Designing a nanobody against a DUF4279 domain-containing protein

Target, a DUF4279 domain-containing protein: MSAVSRFEITLRISGDHLDPREITTLLGVEPHLAYRKGGVWKTPKGTSVVGRTGLWNVGAKEVDSGNFEEAIARFLSGIPAAPDVFLALASRFKVELFCGLFLDEYNSGLEISPAVMTLMVERGISLDLDIYSSCDSGEDCED

Starting nanobody, numbered sequentially along its chain: DVQLQASGGGSVQAGGSLRLSCVASQNVLFFKSMGWYRQVPGSQRERVALIFGESEYYAGSVEGRFTISRDNAKNSIYLQMNNLKPEDSAVYYCRAKDDVPYWGQGTQVTVSS

Modelled complex:
Amino acid sequence: MSAVSRFEITLRISGDHLDPREITTLLGVEPHLAYRKGGVWKTPKGTSVVGRTGLWNVGAKEVDSGNFEEAIARFLSGIPAAPDVFLALASRFKVELFCGLFLDEYNSGLEISPAVMTLMVERGISLDLDIYSSCDSGEDCED
Amino acid sequence: DVQLQASGGGSVQAGGSLRLSCVASQNVLFFKSMGWYRQVPGSQRERVALIFGESEYYAGSVEGRFTISRDNAKNSIYLQMNNLKPEDSAVYYCRAKDDVPYWGQGTQVTVSS
Repeated sequence: MSAVSRFEITLRISGDHLDPREITTLLGVEPHLAYRKGGVWKTPKGTSVVGRTGLWNVGAKEVDSGNFEEAIARFLSGIPAAPDVFLALASRFKVELFCGLFLDEYNSGLEISPAVMTLMVERGISLDLDIYSSCDSGEDCED
Repeated sequence: DVQLQASGGGSVQAGGSLRLSCVASQNVLFFKSMGWYRQVPGSQRERVALIFGESEYYAGSVEGRFTISRDNAKNSIYLQMNNLKPEDSAVYYCRAKDDVPYWGQGTQVTVSS
């Protein structure tokens, strides 16, 4: 299989009652983006917009080509919290790895091993993949 | 329910600039990804620019000329289009995705030579 050219991995935790300080304390890492549900602001047309839920994100922005599942394992190992802490969060919030995959080839594949699936399952983490092929950038697949 | 409203299209001569705006009814920082697509009649929509996480990605045909950005205070994303060419003429759509994609209504960009 061809390797995925480039990928990004973000741990995303979301929910209506999310307290970003609690998440930071429990997971032992600082988020790059976090906020509570709420906040009313007006669009330029005067329409009020309210944030629908709370959010806490931490990401490995540049996980270059190579082995995607090794990158997942390495990313999770950088978060000091035990799996039980993640499971408790997952019972209260949506906990997911949000991943962008950017392919160099029209057709590529990757394997997710049982070992990596275990790391995800024991933490209650869902895997969410956005996959972008070379055809997405206006290039016809005929090329 | 999430709604996106795109605006800022218009007519401009080649070499000119336009700035497209897209206002969301949901906090733009919540979306997993946001982007701009364009469509010429009779063709498929093509991705022009994308914000994914903290990174920006561009179609090769617009790289160096277009810049996507996000303004949290106005709950908007933008597409700054510089050095416009006739082949950039299209209907431009903003897209945002949480678990499912949402599309704005298009805004027409017309670049005359």

All structures and binding effects described here are computed predictions, and none has been measured.

1. Problem: Binder Glu54 only grazes the target, while binder Tyr57 rests against target Arg6 and Phe102 and hydrogen-bonds to Glu8. What does E54Q/Y57R do? Solution: It is predicted to boost binding and replaces the starting design as the reference. Arg57 forms salt bridges with target Glu8 and Asp64, and Gln54 packs against His32 and bonds through its backbone to Glu8. A more positive CDR2 probably suits this acidic patch, despite target Arg6 nearby.

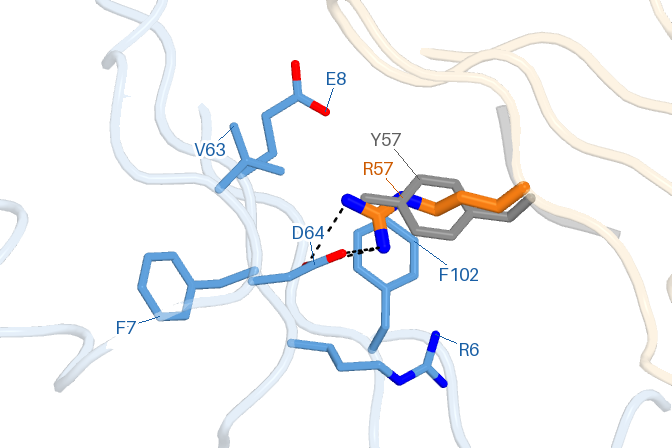
Y57R, with the old side chain in gray, the new one in orange, and target residues including Arg6, Glu8, Asp64 and Phe102 in blue. Throughout, dashed lines are the polar contacts of just the one model drawn; the text counts only contacts that most of the models share.

2. Problem: Binder Phe30 lies against target Tyr35, Arg52 and Thr53, its backbone bonded to Arg12 and Tyr35. Binder Ser55 hydrogen-bonds to target Glu8. How does F30Y/S55G fare? Solution: The pair is predicted to diminish binding, so the reference stays. Tyr30 retains the Arg12 and Arg52 contacts but not the others, and Gly55 has no hydroxyl to offer Glu8. Either loss could be responsible.

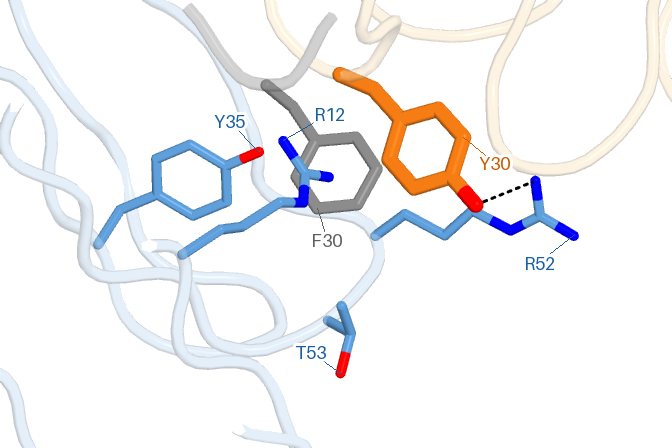
F30Y beside target Arg12, Tyr35, Arg52 and Thr53.

3. Problem: Starting from those same Phe30 and Ser55 contacts, what happens with F30Y/S55Q? Solution: Predicted binding diminishes, and the design is set aside. Gln55 hydrogen-bonds to target Asp64 and the Phe7 backbone, but Tyr30 keeps only its backbone bond to target Arg12, and binder Gln54 leaves target His32. The lost packing may outweigh the new bonds.

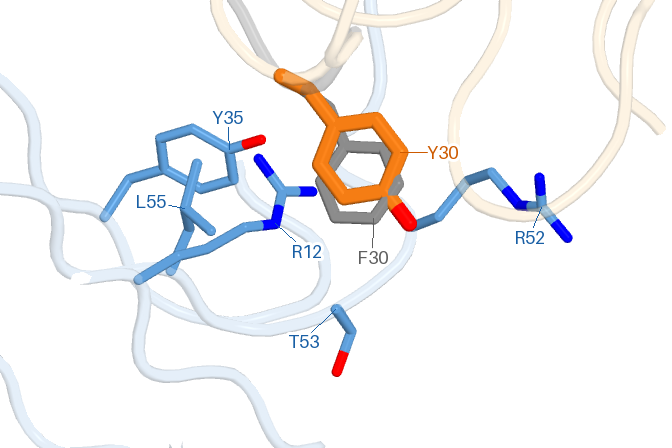
F30Y among target Arg12, Tyr35, Arg52, Thr53 and Leu55.

4. Problem: Binder Lys97, in CDR3, forms a salt bridge with target Asp130. What if it changes along with Phe30, in F30Y/K97R? Solution: This design is predicted to boost binding and becomes the reference. The binder shifts, Arg97 bridges target Asp128 as well as Asp130, and Tyr30 contacts target Arg12 and Thr53. Arginine's broad charged group plausibly suits the neighboring aspartates, although neither mutation is tested alone.

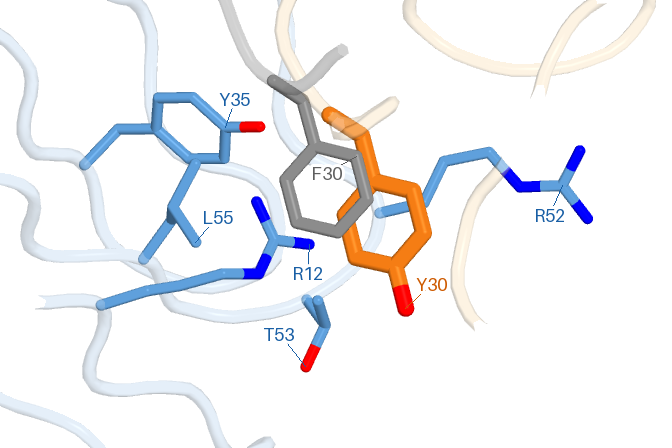
F30Y with target Arg12, Tyr35, Arg52, Thr53 and Leu55 around it.

5. Problem: Binder Arg97 spans those aspartates, and binder Asp99 pairs with target Lys94 while sitting close to the acidic Glu96 and Asp128. What follows from R97K/D99H? Solution: It is predicted to diminish binding sharply, and the reference holds. Lys97 bridges only to Asp130, and His99 offers Lys94 a hydrogen bond in place of a salt bridge. The ion pairs appear to be worth more than any relief from repulsion.

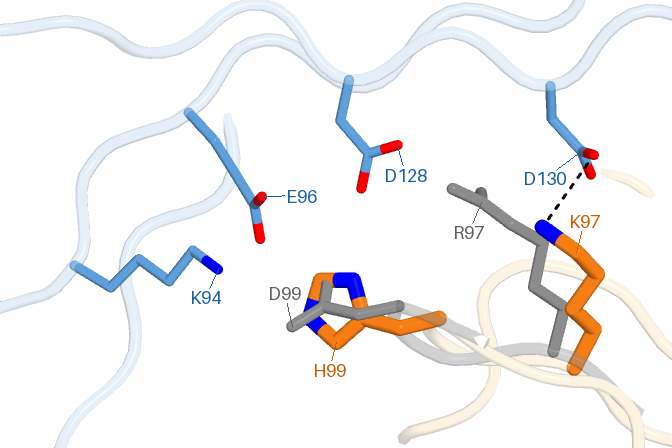
R97K and D99H opposite target Lys94, Glu96, Asp128 and Asp130.

6. Problem: Binder Gln54 hydrogen-bonds to target Glu8 and His32, and binder Asp99 pairs with target Lys94. How does Q54N/D99K compare? Solution: Binding is predicted to diminish, so neither mutation is kept. In a shifted pose, the shorter Asn54 rests on target Leu33 without the old bonds, and Lys99 scarcely reaches Lys94. Facing a lysine with another lysine probably adds to the cost.

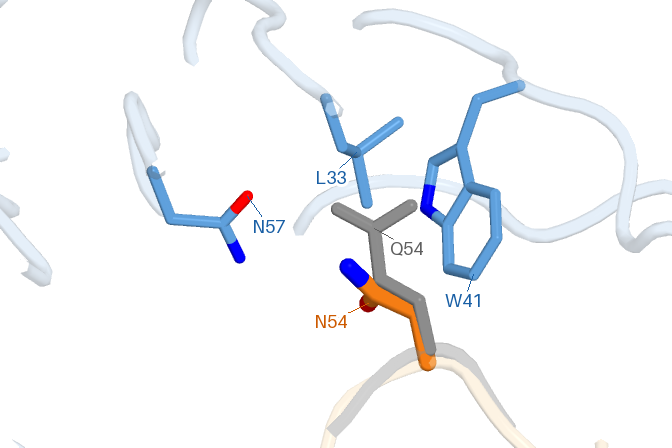
Q54N near target Leu33, Trp41 and Asn57, with the old binder laid onto the new pose.

7. Problem: Binder Arg57 pairs with target Glu8 and Asp64, and binder Arg97 with target Asp128 and Asp130. What is the effect of R57G/R97L? Solution: Predicted binding diminishes greatly, and the design is dropped. The binder cannot be placed reliably, so there are no new contacts to read. Removing positive charge from both acidic patches at once is the likely cause.

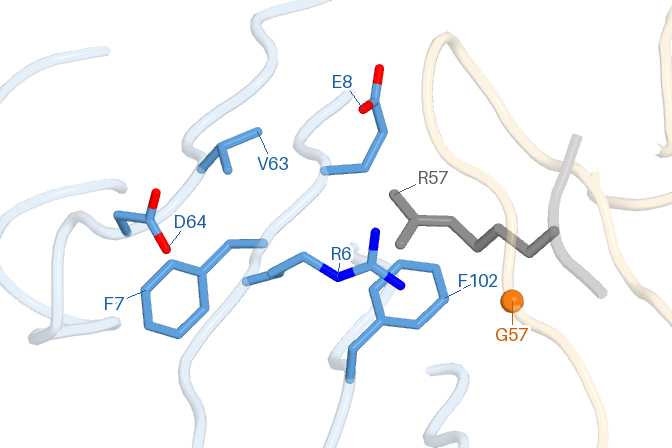
R57G with target Arg6, Glu8, Asp64 and Phe102.

8. Problem: Binder Tyr30 contacts target Arg12 and Thr53, while binder Arg57 adds packing against target Phe102 to its salt bridges. Where does Y30F/R57N lead? Solution: It is predicted to diminish binding, leaving the reference in place. The pose shifts, and Phe30 keeps the tyrosine's contacts and adds target Arg52. Asn57 retains only Phe102, which points to the missing salt bridges as the likelier cost.

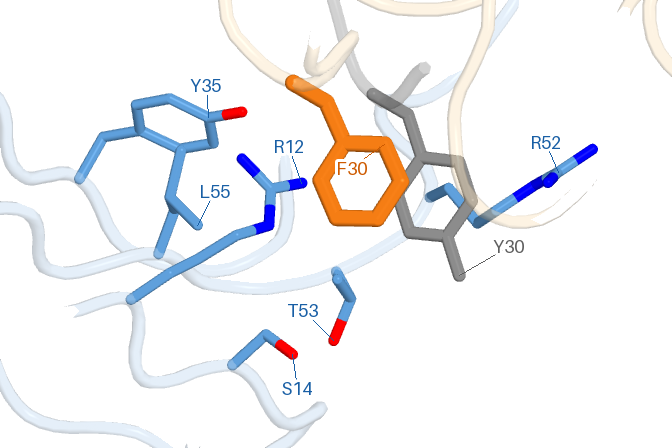
Y30F beside target Arg12, Tyr35, Arg52 and Thr53.

9. Problem: Binder Gln54 and Arg57 both engage target Glu8, and also reach His32 and Asp64, respectively. What about Q54E/R57N? Solution: The model predicts diminished binding, and the reference is unchanged. The binder moves, Glu54 lacks the hydrogen bond to His32, and Asn57 again contacts only target Phe102. A more negative CDR2 seems poorly matched to these target acids.

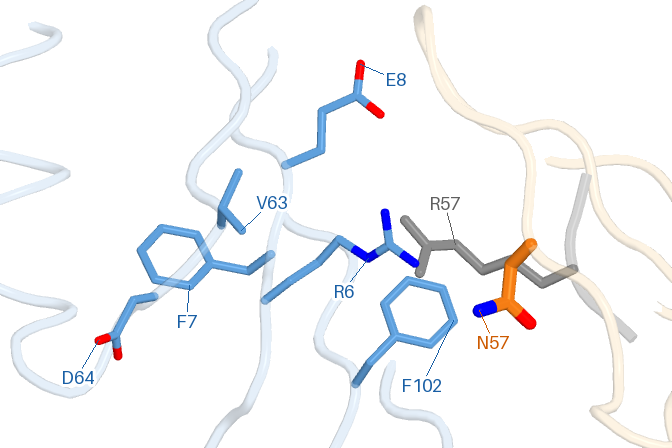
R57N facing target Arg6, Glu8, Asp64 and Phe102.

10. Problem: Binder Leu29 nestles against target Leu33 and Val49, and binder Ser55 bonds to target Glu8. What does L29G/S55D bring? Solution: It is predicted to diminish binding steeply and is discarded. Gly29 makes little contact, Asp55 sits near target Glu8 and Glu62, and in the altered pose binder Arg57 loses target Asp64. Lost hydrophobic packing and repulsion between acids probably both contribute.

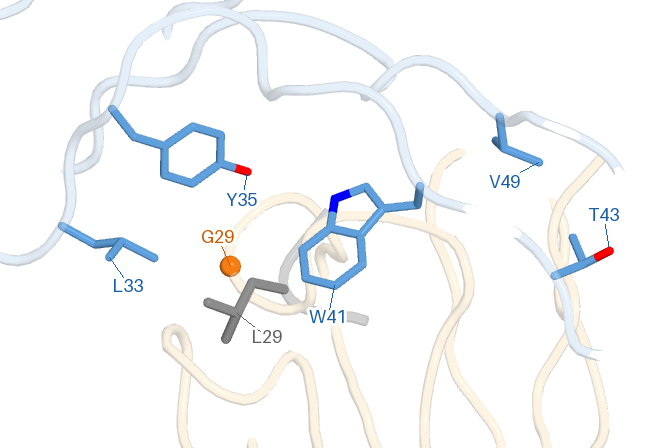
L29G near target Leu33, Tyr35, Trp41 and Val49.

11. Problem: Binder Asn27 touches target Val49 and hydrogen-bonds to Tyr35 and the Val50 backbone, while binder Ser55 still bonds to target Glu8. How does N27I/S55R turn out? Solution: Predicted to boost binding, it becomes the reference. Ile27 packs against target Tyr35, Trp41, Val49 and Gly51, and Arg55 lies along target Glu8 and forms a salt bridge with Asp64. The gain could come from the packing, the added positive charge, or both.

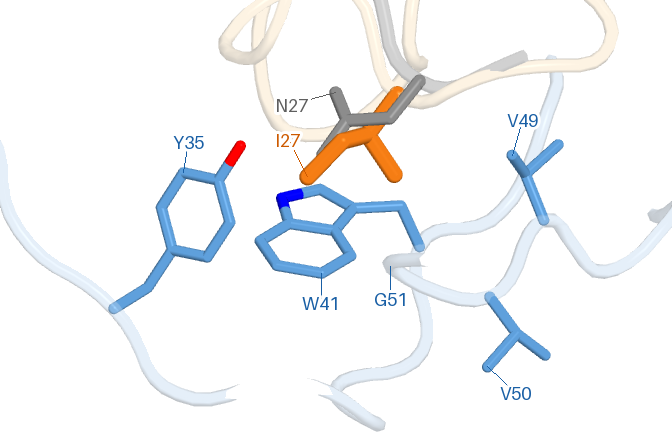
N27I among target Tyr35, Trp41, Val49, Val50 and Gly51.

12. Problem: Binder Ile27 now covers that patch, and binder Arg57 pairs with target Glu8 and Asp64. What happens when I27N/R57Y restores their starting residues? Solution: Binding is predicted to diminish markedly, so the reference stands. Asn27 touches only target Trp41. Tyr57 hydrogen-bonds to Glu8 but cannot form salt bridges, and a new one from binder Arg55 to Glu8 apparently does not make up for these losses.

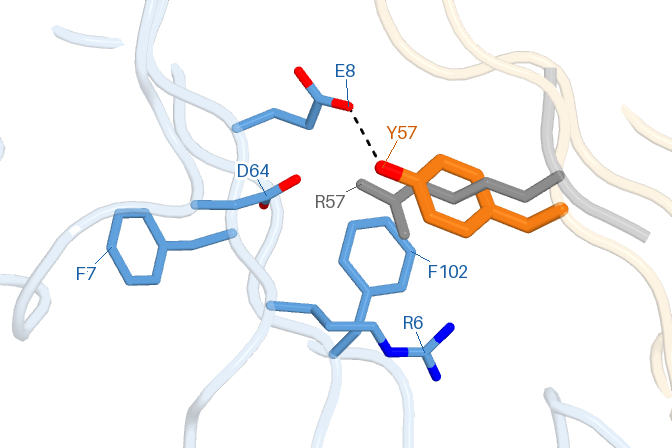
R57Y beside target Arg6, Glu8, Asp64 and Phe102.

13. Problem: Binder Lys32 lies against target Arg12 and Phe98 and pairs with Glu96 and Asp128. Binder Tyr30 contacts target Arg12 and Thr53. What does Y30F/K32R do? Solution: It is predicted to diminish binding strongly and is not adopted. Arg32 keeps the lysine's salt bridges, but Phe30 only skims the target and binder Asp99 loses its pairing with target Lys94. The bulkier arginine may unsettle its neighbors.

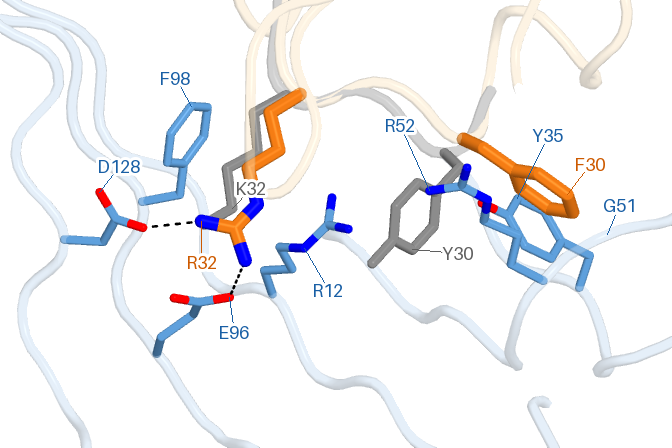
Y30F and K32R with target Arg12, Tyr35, Glu96, Phe98 and Asp128.

14. Problem: Binder Phe31 hardly meets target Arg12, whereas binder Arg97 bridges target Asp128 and Asp130. How does F31Q/R97Y fare? Solution: Predicted binding diminishes by a wide margin, and the reference remains. Gln31 stays peripheral, and Tyr97 packs against target Phe98 and hydrogen-bonds to Asp128 and the Leu129 backbone. A neutral ring probably cannot replace the charge here, though contacts lost around CDR1 may also matter.

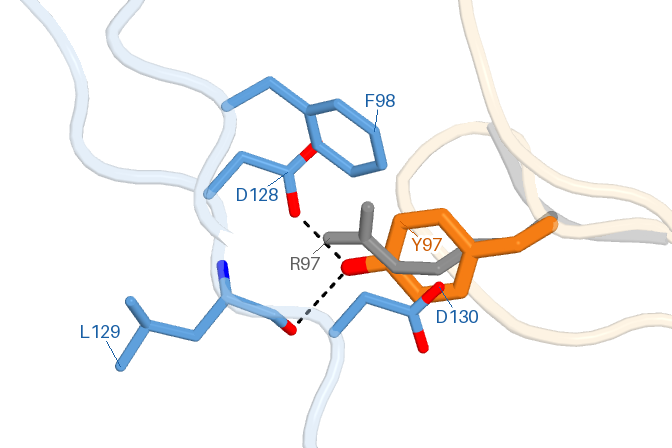
R97Y against target Phe98, Asp128, Leu129 and Asp130, with the old binder laid onto the new pose.

15. Problem: Binder Gln26 leans on target Arg52, and binder Arg95 just brushes target Tyr132. What comes of Q26M/R95Y? Solution: The pair is predicted to diminish binding severely and is left behind. Both new residues touch much what the old ones did. Binder Ser25 loses its bond to Arg52 and binder Asn75 its packing against target Trp41, but the contacts do not readily explain so large an effect.

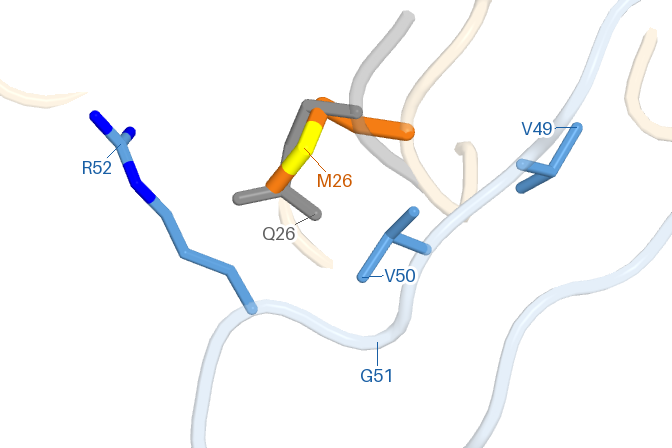
Q26M next to target Val49, Val50, Gly51 and Arg52.

16. Problem: Binder Gln26 rests on target Arg52, and binder Ile27 on target Tyr35, Trp41, Val49 and Gly51. What is the result of Q26V/I27N? Solution: It is predicted to boost binding and takes over as the reference. Val26 keeps the Arg52 contact, and Asn27 hydrogen-bonds to Tyr35 and the backbones of target Val50 and Arg52. Binder Tyr30 gains a backbone bond to Tyr35, although binder Arg55 loses its bridge to target Asp64. Since Asn27 lacks these bonds in design 12, its value seems to depend on context, perhaps on how valine shapes the loop.

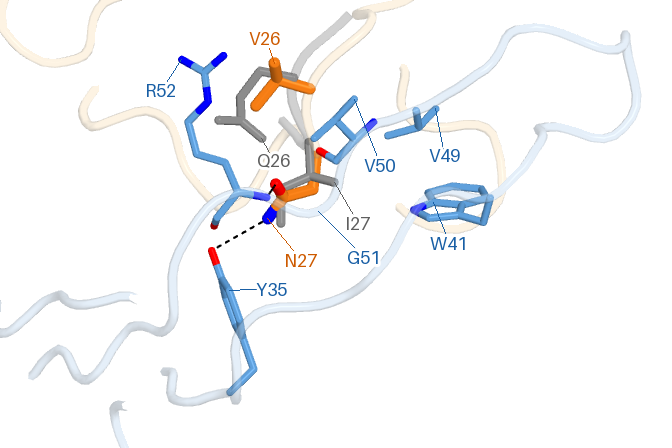
Q26V and I27N alongside target Tyr35, Trp41, Val50, Gly51 and Arg52.

17. Problem: Binder Phe31 remains at the fringe of target Arg12, and binder Lys32 pairs with target Glu96 and Asp128. How does F31Y/K32R compare? Solution: It is predicted to diminish binding greatly, so the reference is retained. Local contacts hardly change and explain little, but binder Asn27 loses its bonds to target Tyr35 and Val50. Together with design 13, this suggests that arginine fits position 32 poorly, though K32R is never tested alone.

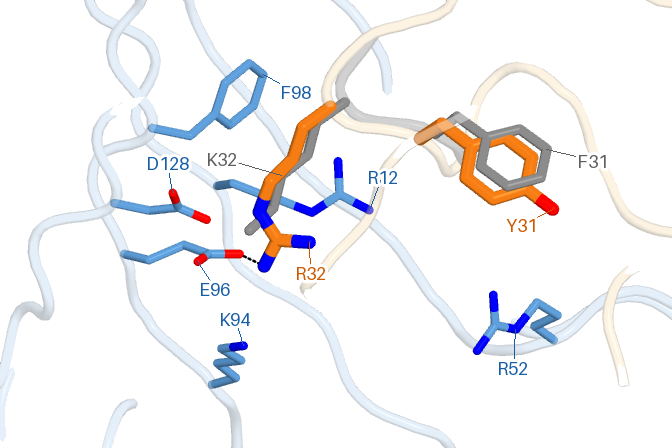
F31Y and K32R near target Arg12, Lys94, Glu96, Phe98 and Asp128.

The best design overall is design 16. It differs from the start by Q26V/F30Y/E54Q/S55R/Y57R/K97R, with position 27 back to asparagine. Together these mutations are predicted to boost binding greatly, and the interface is modelled with confidence.

Final sequence: DVQLQASGGGSVQAGGSLRLSCVASVNVLYFKSMGWYRQVPGSQRERVALIFGQRERYAGSVEGRFTISRDNAKNSIYLQMNNLKPEDSAVYYCRARDDVPYWGQGTQVTVSS

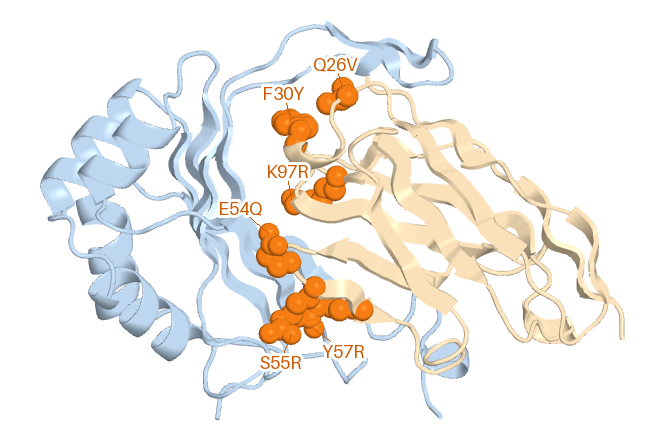
The whole final complex, with the target in pale blue, the binder in pale orange and the side chains that differ from the start as orange spheres.

The predictions favor a binder that matches this target's charges patch by patch. They prefer arginine at binder position 57, facing target Glu8 and Asp64, and at position 97, spanning target Asp128 and Asp130. Binder position 32 also meets acids, target Glu96 and Asp128, but there lysine is favored. Positive charge is not wanted everywhere, since binder Asp99 pairs with target Lys94. Near target Glu8, the preferred combination is a neutral Gln54 and a positive Arg55 on the binder.

Packing and backbone bonds complete the modelled interface. Binder Leu50 and Phe52, which are never mutated, cover the aromatic surface around target Phe102 and Tyr132, and binder Leu29 supplies hydrophobic contact with target Leu33 and Tyr35. Binder Val26 and Asn27 are favored as a pair along the target stretch from Val50 to Arg52. An aromatic residue at binder position 30 bonds through its backbone to target Arg12, with no isolated evidence for tyrosine over phenylalanine.

The predictions argue against uncharged residues at binder positions 57 and 97, acids at 54 and 55, glycine at 29, arginine at 32, replacing Asp99, and the Q26M/R95Y pair. Every design combines mutations, so this advice is firmest where a pattern recurs with different partners, as at positions 32, 57 and 97.